# Redesigning a minibinder for a LytTR family protein

The target is a LytTR family DNA-binding domain-containing protein from Bacillales.

Target sequence: MLIQLSDIEVITSLGHLSQISTSEGKKYYFNKKLKELTYLEKHLFYRINQSTILNVDDIISFNVSANSRLEVVTKKQNTYLVSRHYAKNIKERLS

Starting binder sequence: QEYLEPIDKNGIAFVFEEDENGPVRFYQIIAKKDENGKLTETTKEIKVKSEEEALEIALKIFASQ

In silico complex, binder last:
């Protein structure tokens, strides 16, 4: 089974496993912790909080609040809040 | 093209699909190497009523590995 990285919207921690959600609405469950997938953060994927890694190429709009938090909207119209700790690298990528 | 693959050794994964108005679909995928070292997959549909049930089944099967 092969999942194109460009088709992945978000990767989410579910305790001992990871959920991979695609832009077409499929959810894949892998018996891997999120930390075993952090090698993906080098390219399309940026950590947005402790449990979530987001495909930044899916971002179609964003807004920066006064608290330096970043809110992003994806192609599927899903909204994600990027915690302050992780926002810097994503802001630079989006510039 | 870059892609993600399941873990080769005892590679088990699950896929869950739910359309807004469509049926819930849940599949177990087993990736194994055959006698020639070629990676092959088998797919088995598991009947479930909800994502919660699907996740419970996935967790049980993962724990049995």
């Amino acid at each position: 089974m092969l999942i194109q990285l460009s088709d992945i919207e978000v990767i989410t921690s579910l305790g001992h496993l990871s959920q991979i959600s695609t832009s077409e609405g499929k959810k894949y469950y892998f018996n891997k912790k999120l930390k075993e997938l952090t090698y993906l953060e080098k390219h399309l994927f940026y950590r947005i909080n402790q449990s979530t890694i987001l495909n930044v190429d899916d971002i179609i709009s964003f807004n920066v609040s006064a608290n330096s938090r970043l809110e992003v909207v994806t192609k599927k119209q899903n909204t994600y809040l990027v915690s302050r700790h992780y926002a810097k690298n994503i802001k630079e990528r989006l510039s | 093209q870059e892609y993600l693959e399941p873990i080769d050794k005892n590679g088990i994964a699950f896929v869950f699909e739910e359309d807004e108005n469509g049926p819930v679909r849940f599949y177990q995928i087993i990736a194994k190497k055959d006698e020639n070292g070629k990676l092959t997959e088998t797919t088995k549909e598991i009947k479930v009523k909800s994502e919660e049930e699907a996740l419970e089944i996935a967790l049980k099967i993962f724990a049995s590995q």

All structures and outcomes here come from a structure prediction model rather than from measurement, so real binding may differ.

## 1. Candidate E2L/L4I/L55K

What would you expect if E2L/L4I/L55K were applied to the binder?

Prediction: Expect roughly unchanged binding. In the binder's first strand, Leu2 and Ile4 keep the backbone hydrogen bonds to target Leu5 and Ile3. Ile4 stays against target Ile8 and Ile20, trading Phe30 for Leu5 and Leu40, so a similar hydrophobic side chain seems to fit. On the binder's helix, Lys55 still meets target Leu14 and adds Tyr29, which loses its hydrogen bond from binder Glu51. The starting design remains the parent sequence, on which the next candidate is built.

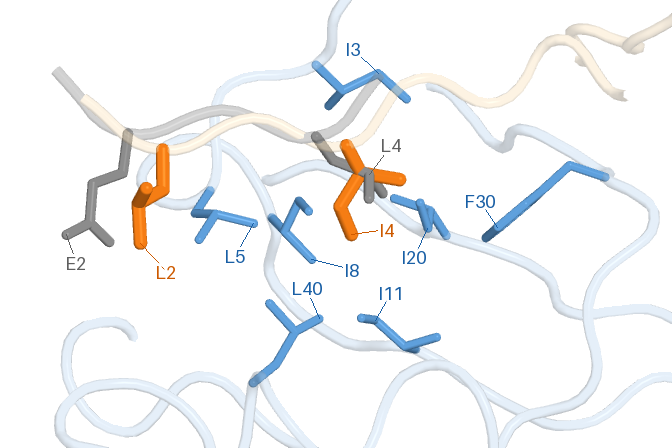
L4I and E2L, with old side chains in gray and new ones in orange, beside target Ile3, Leu5, Ile8, Ile20, Phe30 and Leu40 in blue. These views use one predicted model apiece and draw its polar contacts as dashes; the text counts only contacts that most of the models share.

## 2. Candidate E41Q/E51K

Does E41Q/E51K leave binding intact?

Prediction: No, it impairs modelled binding. Binder Glu51 forms a salt bridge with target Lys27 and a hydrogen bond with Tyr29. Lysine loses both and puts like charges together, though it bonds to target Gln19. In the binder's fourth strand, Gln41 gives up glutamate's hydrogen bond to the backbone of target Met1. Either change could be responsible, and neither is kept.

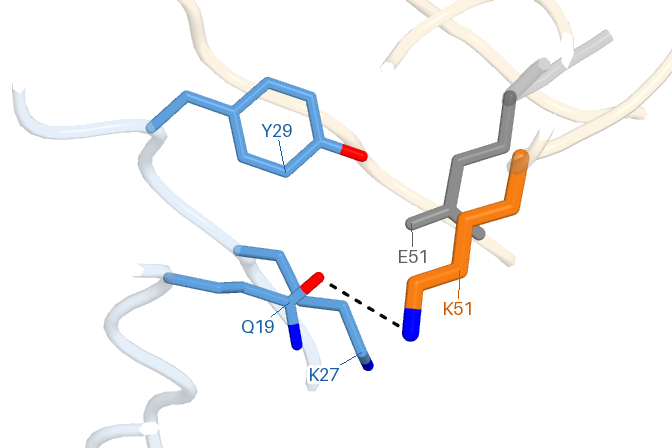
E51K beside target Gln19, Lys27 and Tyr29.

## 3. Candidate E2K/L4H/V15T

Should we expect E2K/L4H/V15T to leave binding intact, or change it?

Prediction: Expect a large change for the worse. The model cannot place the binder with confidence. Binder Leu4 normally rests among target Ile8, Ile20 and Phe30, a greasy patch that probably suits polar histidine poorly. The charge reversal at binder position 2, or threonine replacing valine beside target Lys26 and Tyr28, may also contribute. The parent sequence stays.

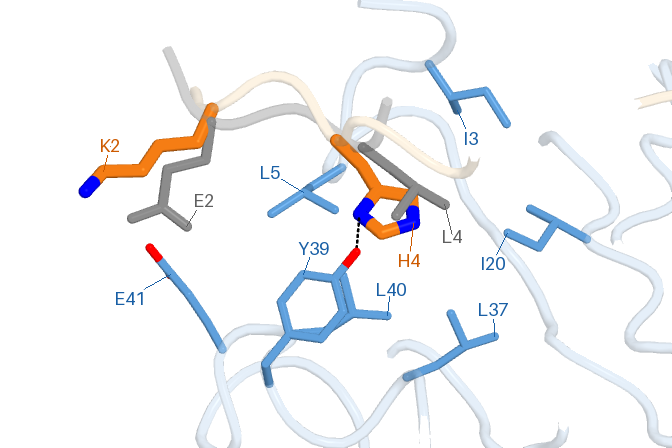
L4H and E2K with target Ile3, Leu5, Ile20, Leu37, Tyr39 and Leu40.

## 4. Candidate F14Y/F16D

Does F14Y/F16D reduce how well the binder holds onto the target?

Prediction: Yes, the predicted hold is greatly reduced, and no reliable arrangement emerges. In the parent sequence, second-strand Phe14 and Phe16 pair with the target's backbone at Tyr29 and Lys27, and both rings lean on Tyr29. Adding a hydroxyl to one and swapping the other for a charge plausibly disrupts this aromatic cluster. Both changes are dropped.

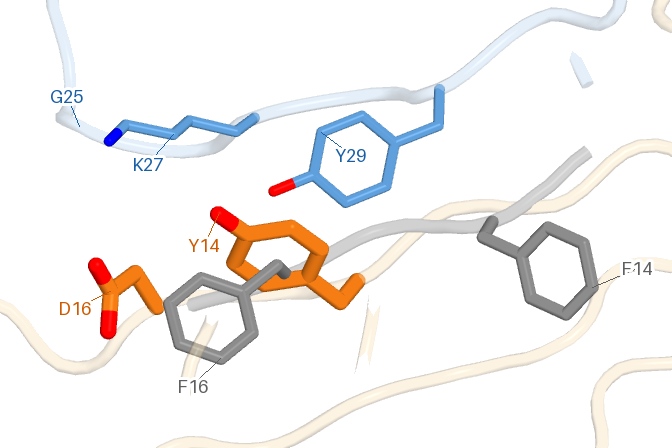
F14Y and F16D laid onto the parent sequence's pose, with target Gly25, Lys27 and Tyr29.

## 5. Candidate Q1E/L4R/E5T

How does Q1E/L4R/E5T affect the thermodynamic favorability of binding?

Prediction: It is expected to fall sharply, and the binder's placement becomes uncertain. Binder Gln1 has no stable contact to lose, while Glu5 lies against target Leu2. The likeliest culprit is L4R, since burying a charge in the target's hydrophobic patch would be costly, but it is not tested alone. Nothing carries forward.

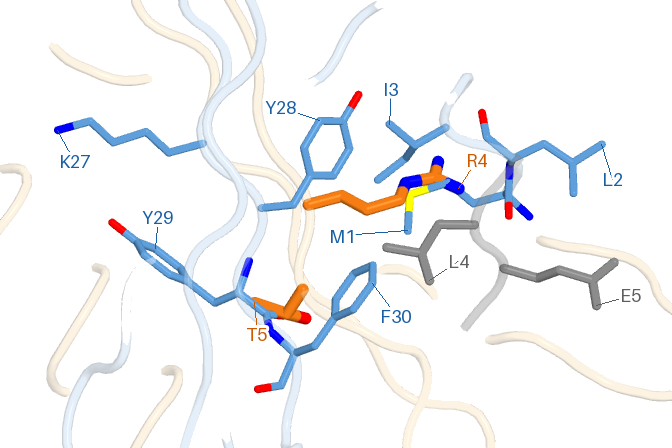
L4R and E5T laid onto the parent sequence's pose, near target Met1, Leu2, Ile3 and Phe30.

## 6. Candidate Q1Y/E2L/A13I

Is Q1Y/E2L/A13I likely to strengthen binding?

Prediction: No, predicted binding is far weaker. The binder's first strand slips by two residues. Its Leu2 takes over Leu4's role, pairing with target Ile3 and contacting Ile8, Ile20 and Leu40. Binder Leu4 now pairs with target Met1, which the new Ile13 also touches, and binder Tyr1 meets target Leu2 and Gln4. E2L causes no such slip in candidate 1, so the combination seems to matter. It is set aside.

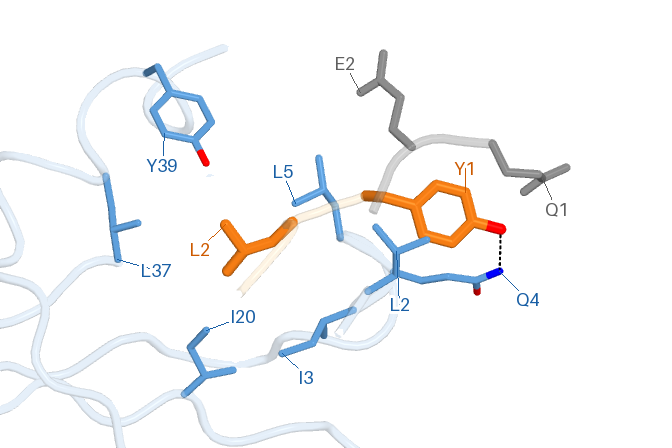
E2L and Q1Y, with the old binder laid onto the new pose, beside target Leu2, Ile3, Gln4, Leu5 and Ile20.

## 7. Candidate Y3F/F16W

What would you expect from a binder carrying Y3F/F16W?

Prediction: Expect about the same binding. Binder Phe3 keeps tyrosine's contacts with target Leu2 and Gln4 and adds Ile3, suggesting the hydroxyl is dispensable. Binder Trp16 preserves the backbone pairing while its ring moves from target Tyr29 to Lys27. Elsewhere, binder Asp8 gains a hydrogen bond to target Asn31, and binder Glu17 loses its salt bridge to target Lys26. The parent sequence is retained.

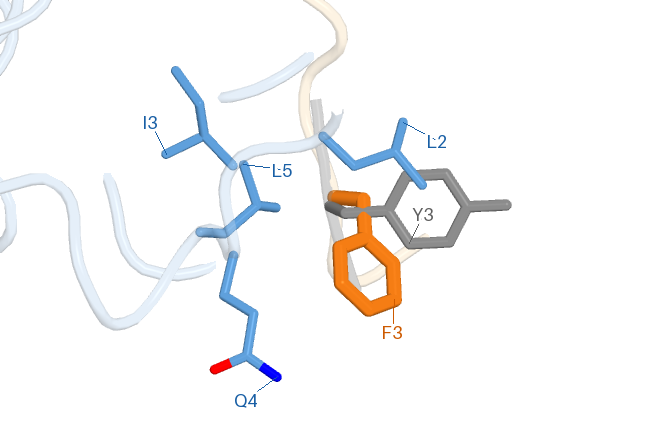
Y3F beside target Leu2, Ile3, Gln4 and Leu5.

## 8. Candidate I7V/F62L

Does binding survive I7V/F62L intact?

Prediction: No, computed binding weakens. From the binder's helix, Phe62 spans target Leu17, Tyr29, Phe30 and Asn31. Here the smaller leucine reaches only Leu17 and Asn31, and binder Leu4 also loses target Phe30. Binder loop position 7 only grazes the target either way. Thinner packing may explain the result, though I7V could contribute. Neither change is adopted.

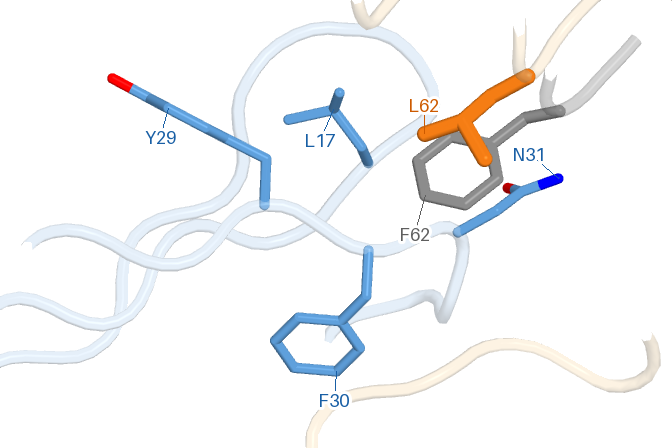
F62L with target Leu17, Tyr29, Phe30 and Asn31.

## 9. Candidate E5Y/E17T/F62R

Should E5Y/E17T/F62R leave binding as it is, or alter it?

Prediction: It alters modelled binding much for the worse, leaving no trustworthy complex. F62R brings a charge to a largely hydrophobic contact, E17T removes an acidic partner of target Lys26, and E5Y puts a bulky ring in the loop by target Leu2. Their effects cannot be separated, and the parent sequence stands.

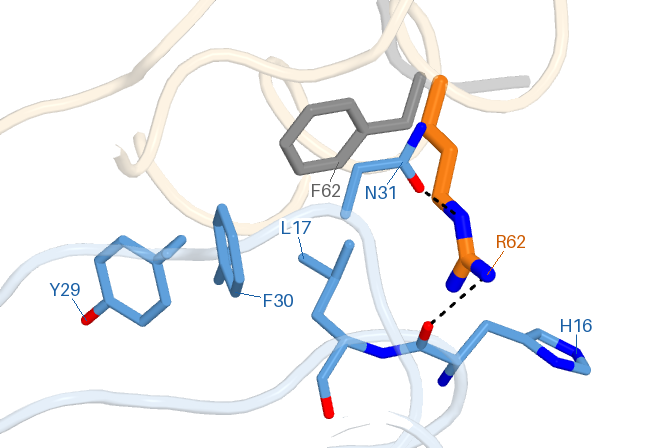
F62R with target His16, Leu17, Tyr29, Phe30 and Asn31.

## 10. Candidate L4P/E51K

Does L4P/E51K loosen the binder's hold on the target?

Prediction: Yes, the expected hold is far looser, and the model finds no convincing fit. Proline lacks an amide hydrogen and suits strands poorly, so it probably disrupts binder position 4's pairing with target Ile3. E51K again removes the acid facing target Lys27. Both are discarded.

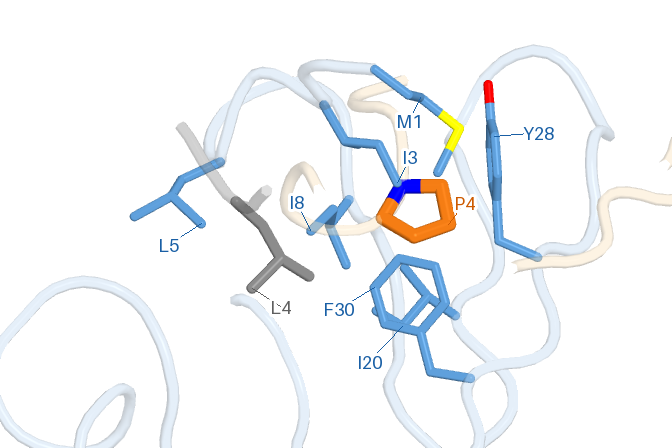
L4P laid onto the parent sequence's pose, among target Ile3, Leu5, Ile8, Ile20 and Phe30.

## 11. Candidate A13W/F26W

What happens to the favorability of binding with A13W/F26W?

Prediction: It drops steeply in the model, which cannot settle where the binder sits. In the parent sequence, second-strand Ala13 just brushes target Tyr29, and third-strand Phe26 rests against it. Two tryptophans may overcrowd this area or disturb the binder's fold, but there are no dependable contacts to tell us. Neither is kept.

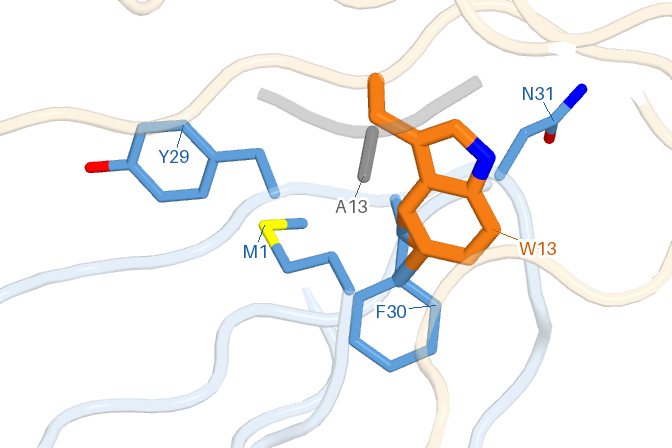
A13W near target Met1, Tyr29, Phe30 and Asn31.

## 12. Candidate L4Y/I29H/E51M

Is stronger binding likely with L4Y/I29H/E51M?

Prediction: No, expect it to be much weaker. Binder Tyr4 keeps the backbone pairing but leaves target Ile8 and reaches Leu37, Tyr39 and Leu40. Binder Met51 cannot replace glutamate's salt bridge to target Lys27 or its hydrogen bond to Tyr29. Target Met1 touches the binder's third-strand His29, as it did isoleucine, but loses its packing with binder Glu41. Reaching more residues at one position evidently guarantees little. The parent sequence stays.

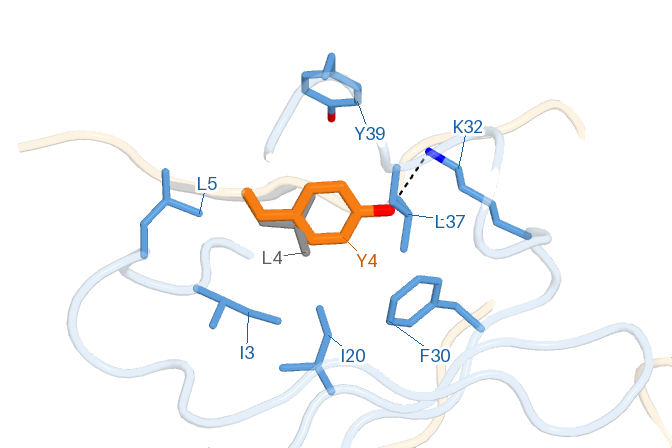
L4Y among target Ile3, Ile20, Phe30, Leu37 and Tyr39.

## 13. Candidate I29L/E51Q/F62N

What should we expect when I29L/E51Q/F62N is applied?

Prediction: Expect far weaker binding. Binder Leu29 still contacts target Met1. Binder Gln51 hydrogen-bonds to target Gln19 and Tyr29 but forfeits the Lys27 salt bridge, while binder Asn62 bonds to target Asn31 but lets go of Tyr29 and Phe30. The new hydrogen bonds appear to be poor compensation for a charge pair and hydrophobic packing. These changes are dropped.

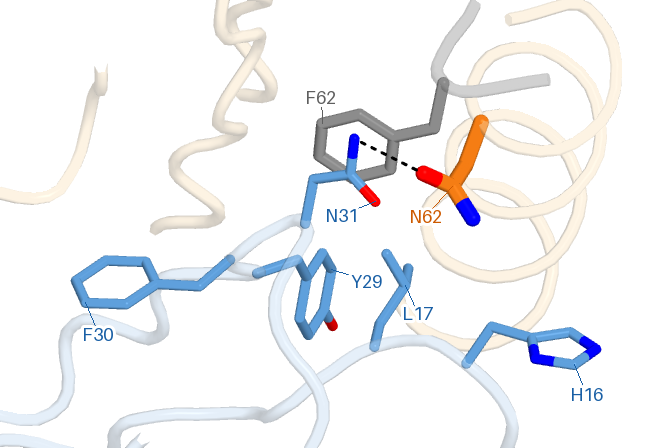
F62N beside target His16, Leu17, Tyr29, Phe30 and Asn31.

## 14. Candidate Q1F/F62Y

Does Q1F/F62Y leave binding intact?

Prediction: Yes, predicted binding is essentially untouched. Binder position 1 still makes no lasting contact. Binder Tyr62 stays against target Leu17 and Asn31, exchanging its packing with Tyr29 and Phe30 for a hydrogen bond to the Tyr29 backbone. That target residue also gains contact with binder Ala58 and loses its bond to binder Glu51. The trades seem to balance, and the parent sequence is unchanged.

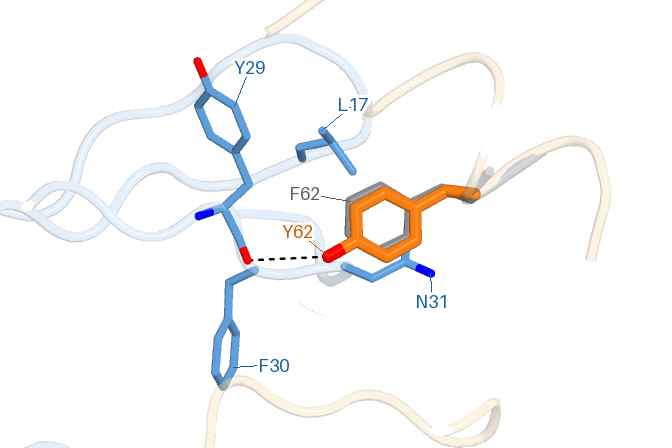
F62Y with target Leu17, Tyr29, Phe30 and Asn31.

## 15. Candidate F16L/F26H

Should we expect F16L/F26H to preserve binding, or shift it?

Prediction: Expect a large shift for the worse. Binder Leu16 keeps its backbone bond and touches target Lys27 and Tyr29. However, binder His26 loses phenylalanine's contact with target Tyr29, and binder Glu51 no longer bonds to that tyrosine. This hints that Phe26 supports the cluster around it, although the ring lost at position 16 may matter too. Neither change survives.

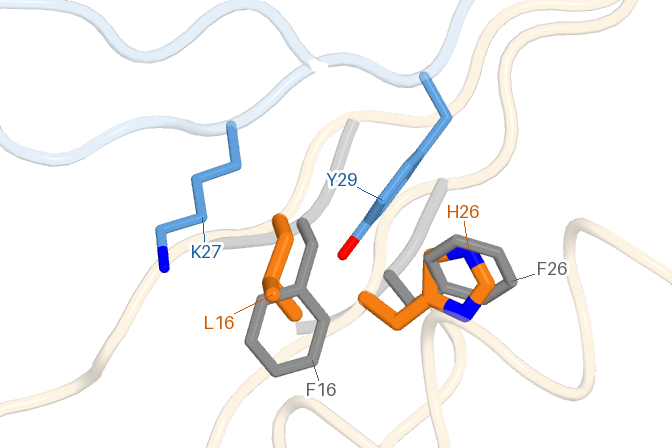
F16L and F26H beside target Lys27 and Tyr29.

## 16. Candidate I7L/F26G/E51K

Does I7L/F26G/E51K reduce the binder's grip?

Prediction: Yes, the computed grip is much reduced. Binder Gly26 has no side chain to offer target Tyr29 and may destabilize its own strand. Binder Lys51 loses target Lys27, and binder Leu7 stays peripheral. A new backbone bond between binder Glu18 and target Gly25 is among the gains that apparently cannot compensate. The parent sequence remains.

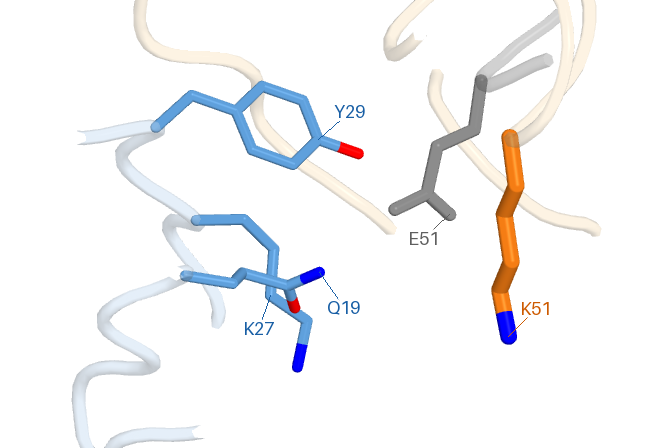
E51K with target Gln19, Lys27 and Tyr29.

## 17. Candidate Y3F/V15E

How is the thermodynamic favorability of binding affected by Y3F/V15E?

Prediction: It is expected to go up. Where second-strand Val15 simply touches target Lys26, Glu15 forms a salt bridge with it while staying against target Tyr28. Binder Phe3 adds target Ile3, and binder Glu5 gains a backbone hydrogen bond to target Lys32. Since Y3F also appears in the neutral candidate 7, the new charge pair is the likelier cause, though it is not isolated. This candidate becomes the parent sequence.

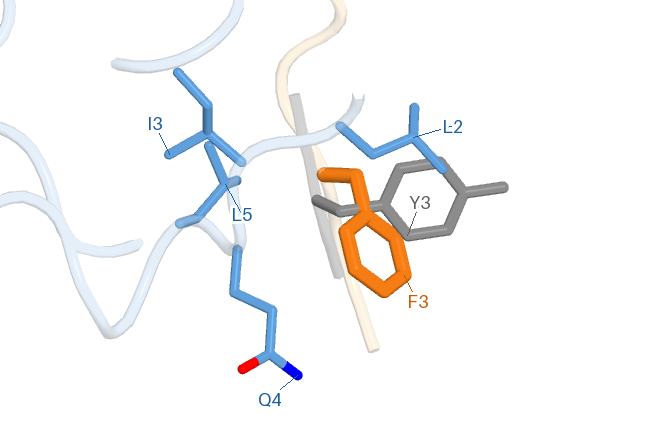
Y3F against target Leu2, Ile3, Gln4 and Leu5.

## 18. Candidate F3Y/E17Q/F62L

Is F3Y/E17Q/F62L likely to strengthen binding?

Prediction: Yes, predicted binding improves. The binder's restored Tyr3 keeps target Leu2, Ile3 and Gln4. Binder Gln17 still touches target Lys26 but leaves the salt bridge to Glu15, perhaps easing repulsion between neighboring acids. Unlike in candidate 8, binder Leu62 reaches target Tyr29 and Phe30 as well as Leu17 and Asn31. Binder Glu51 loses its hydrogen bond to target Tyr29, and overall the contacts do not clearly explain the gain. This is the new parent sequence.

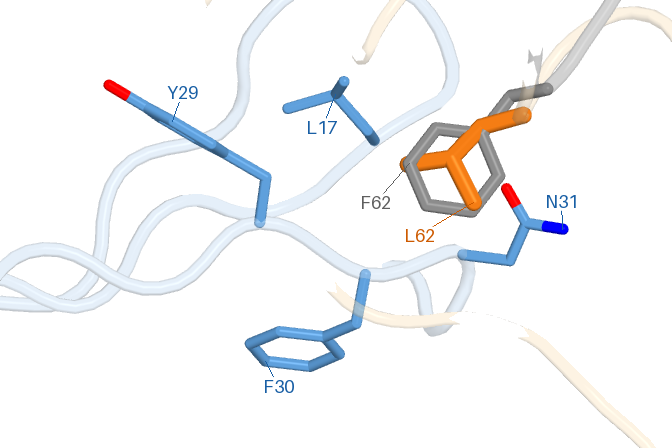
F62L beside target Leu17, Tyr29, Phe30 and Asn31.

## 19. Candidate E2W/E41D/L55I

What would you expect if E2W/E41D/L55I were applied to this parent sequence?

Prediction: Expect weaker binding. Binder Trp2 keeps target Leu5 and adds His43, and binder Asp41 preserves the contacts with target Met1, but binder Ile55 loses target Leu14. The salt bridges from binder Asp8 and Glu15 to target Lys32 and Lys26 also vanish, and binder Phe16 replaces Phe26 against target Tyr29. The scattered losses plausibly outweigh the gains, and the changes are not kept.

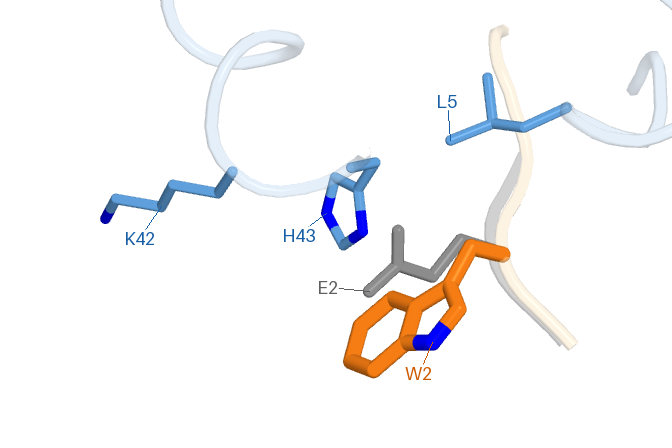
E2W near target Leu5, Lys42 and His43.

## What this target wants from a binder

The best design is candidate 18. It differs from the start by V15E/E17Q/F62L and is predicted to bind far better, with a confidently modelled interface.

Final sequence: QEYLEPIDKNGIAFEFQEDENGPVRFYQIIAKKDENGKLTETTKEIKVKSEEEALEIALKILASQ

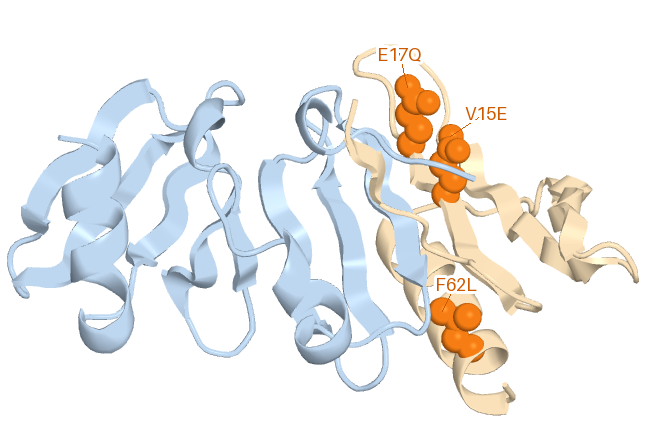
The final complex, with the target in pale blue, the binder in pale orange and the V15E/E17Q/F62L side chains as orange spheres.

The predictions favor a binder that pairs backbones with the target in two places: binder positions 2 and 4 with target Leu5 and Ile3, and binder positions 14 and 16 with target Tyr29 and Lys27. Binder position 4 does best with leucine or isoleucine in the patch around target Ile8 and Ile20. Candidates with histidine, arginine, proline or tyrosine there all fare far worse, though each carries other changes.

Around target Tyr29, the predictions favor keeping binder Phe14, Phe16 and Phe26, with tryptophan tolerated at 16. On the helix, binder Leu55 and Leu59 cover target Leu14 and Leu17. Binder position 62 accepts phenylalanine, tyrosine or, depending on context, leucine, whereas arginine and asparagine appear only in much poorer candidates. Binder Pro6, Ile29 and Glu41 hold target Met1.

The target's lysines favor acidic partners: binder Glu15 for Lys26, Glu51 for Lys27 and Asp8 for Lys32. Every candidate that replaces Glu51 does worse, while Glu17 can give up its charge with Glu15 present. The predictions argue against trading hydrophobic packing and the Glu51 salt bridge for extra hydrogen bonds, against combinations that enlarge binder Ala13, and against letting the first strand slip out of register.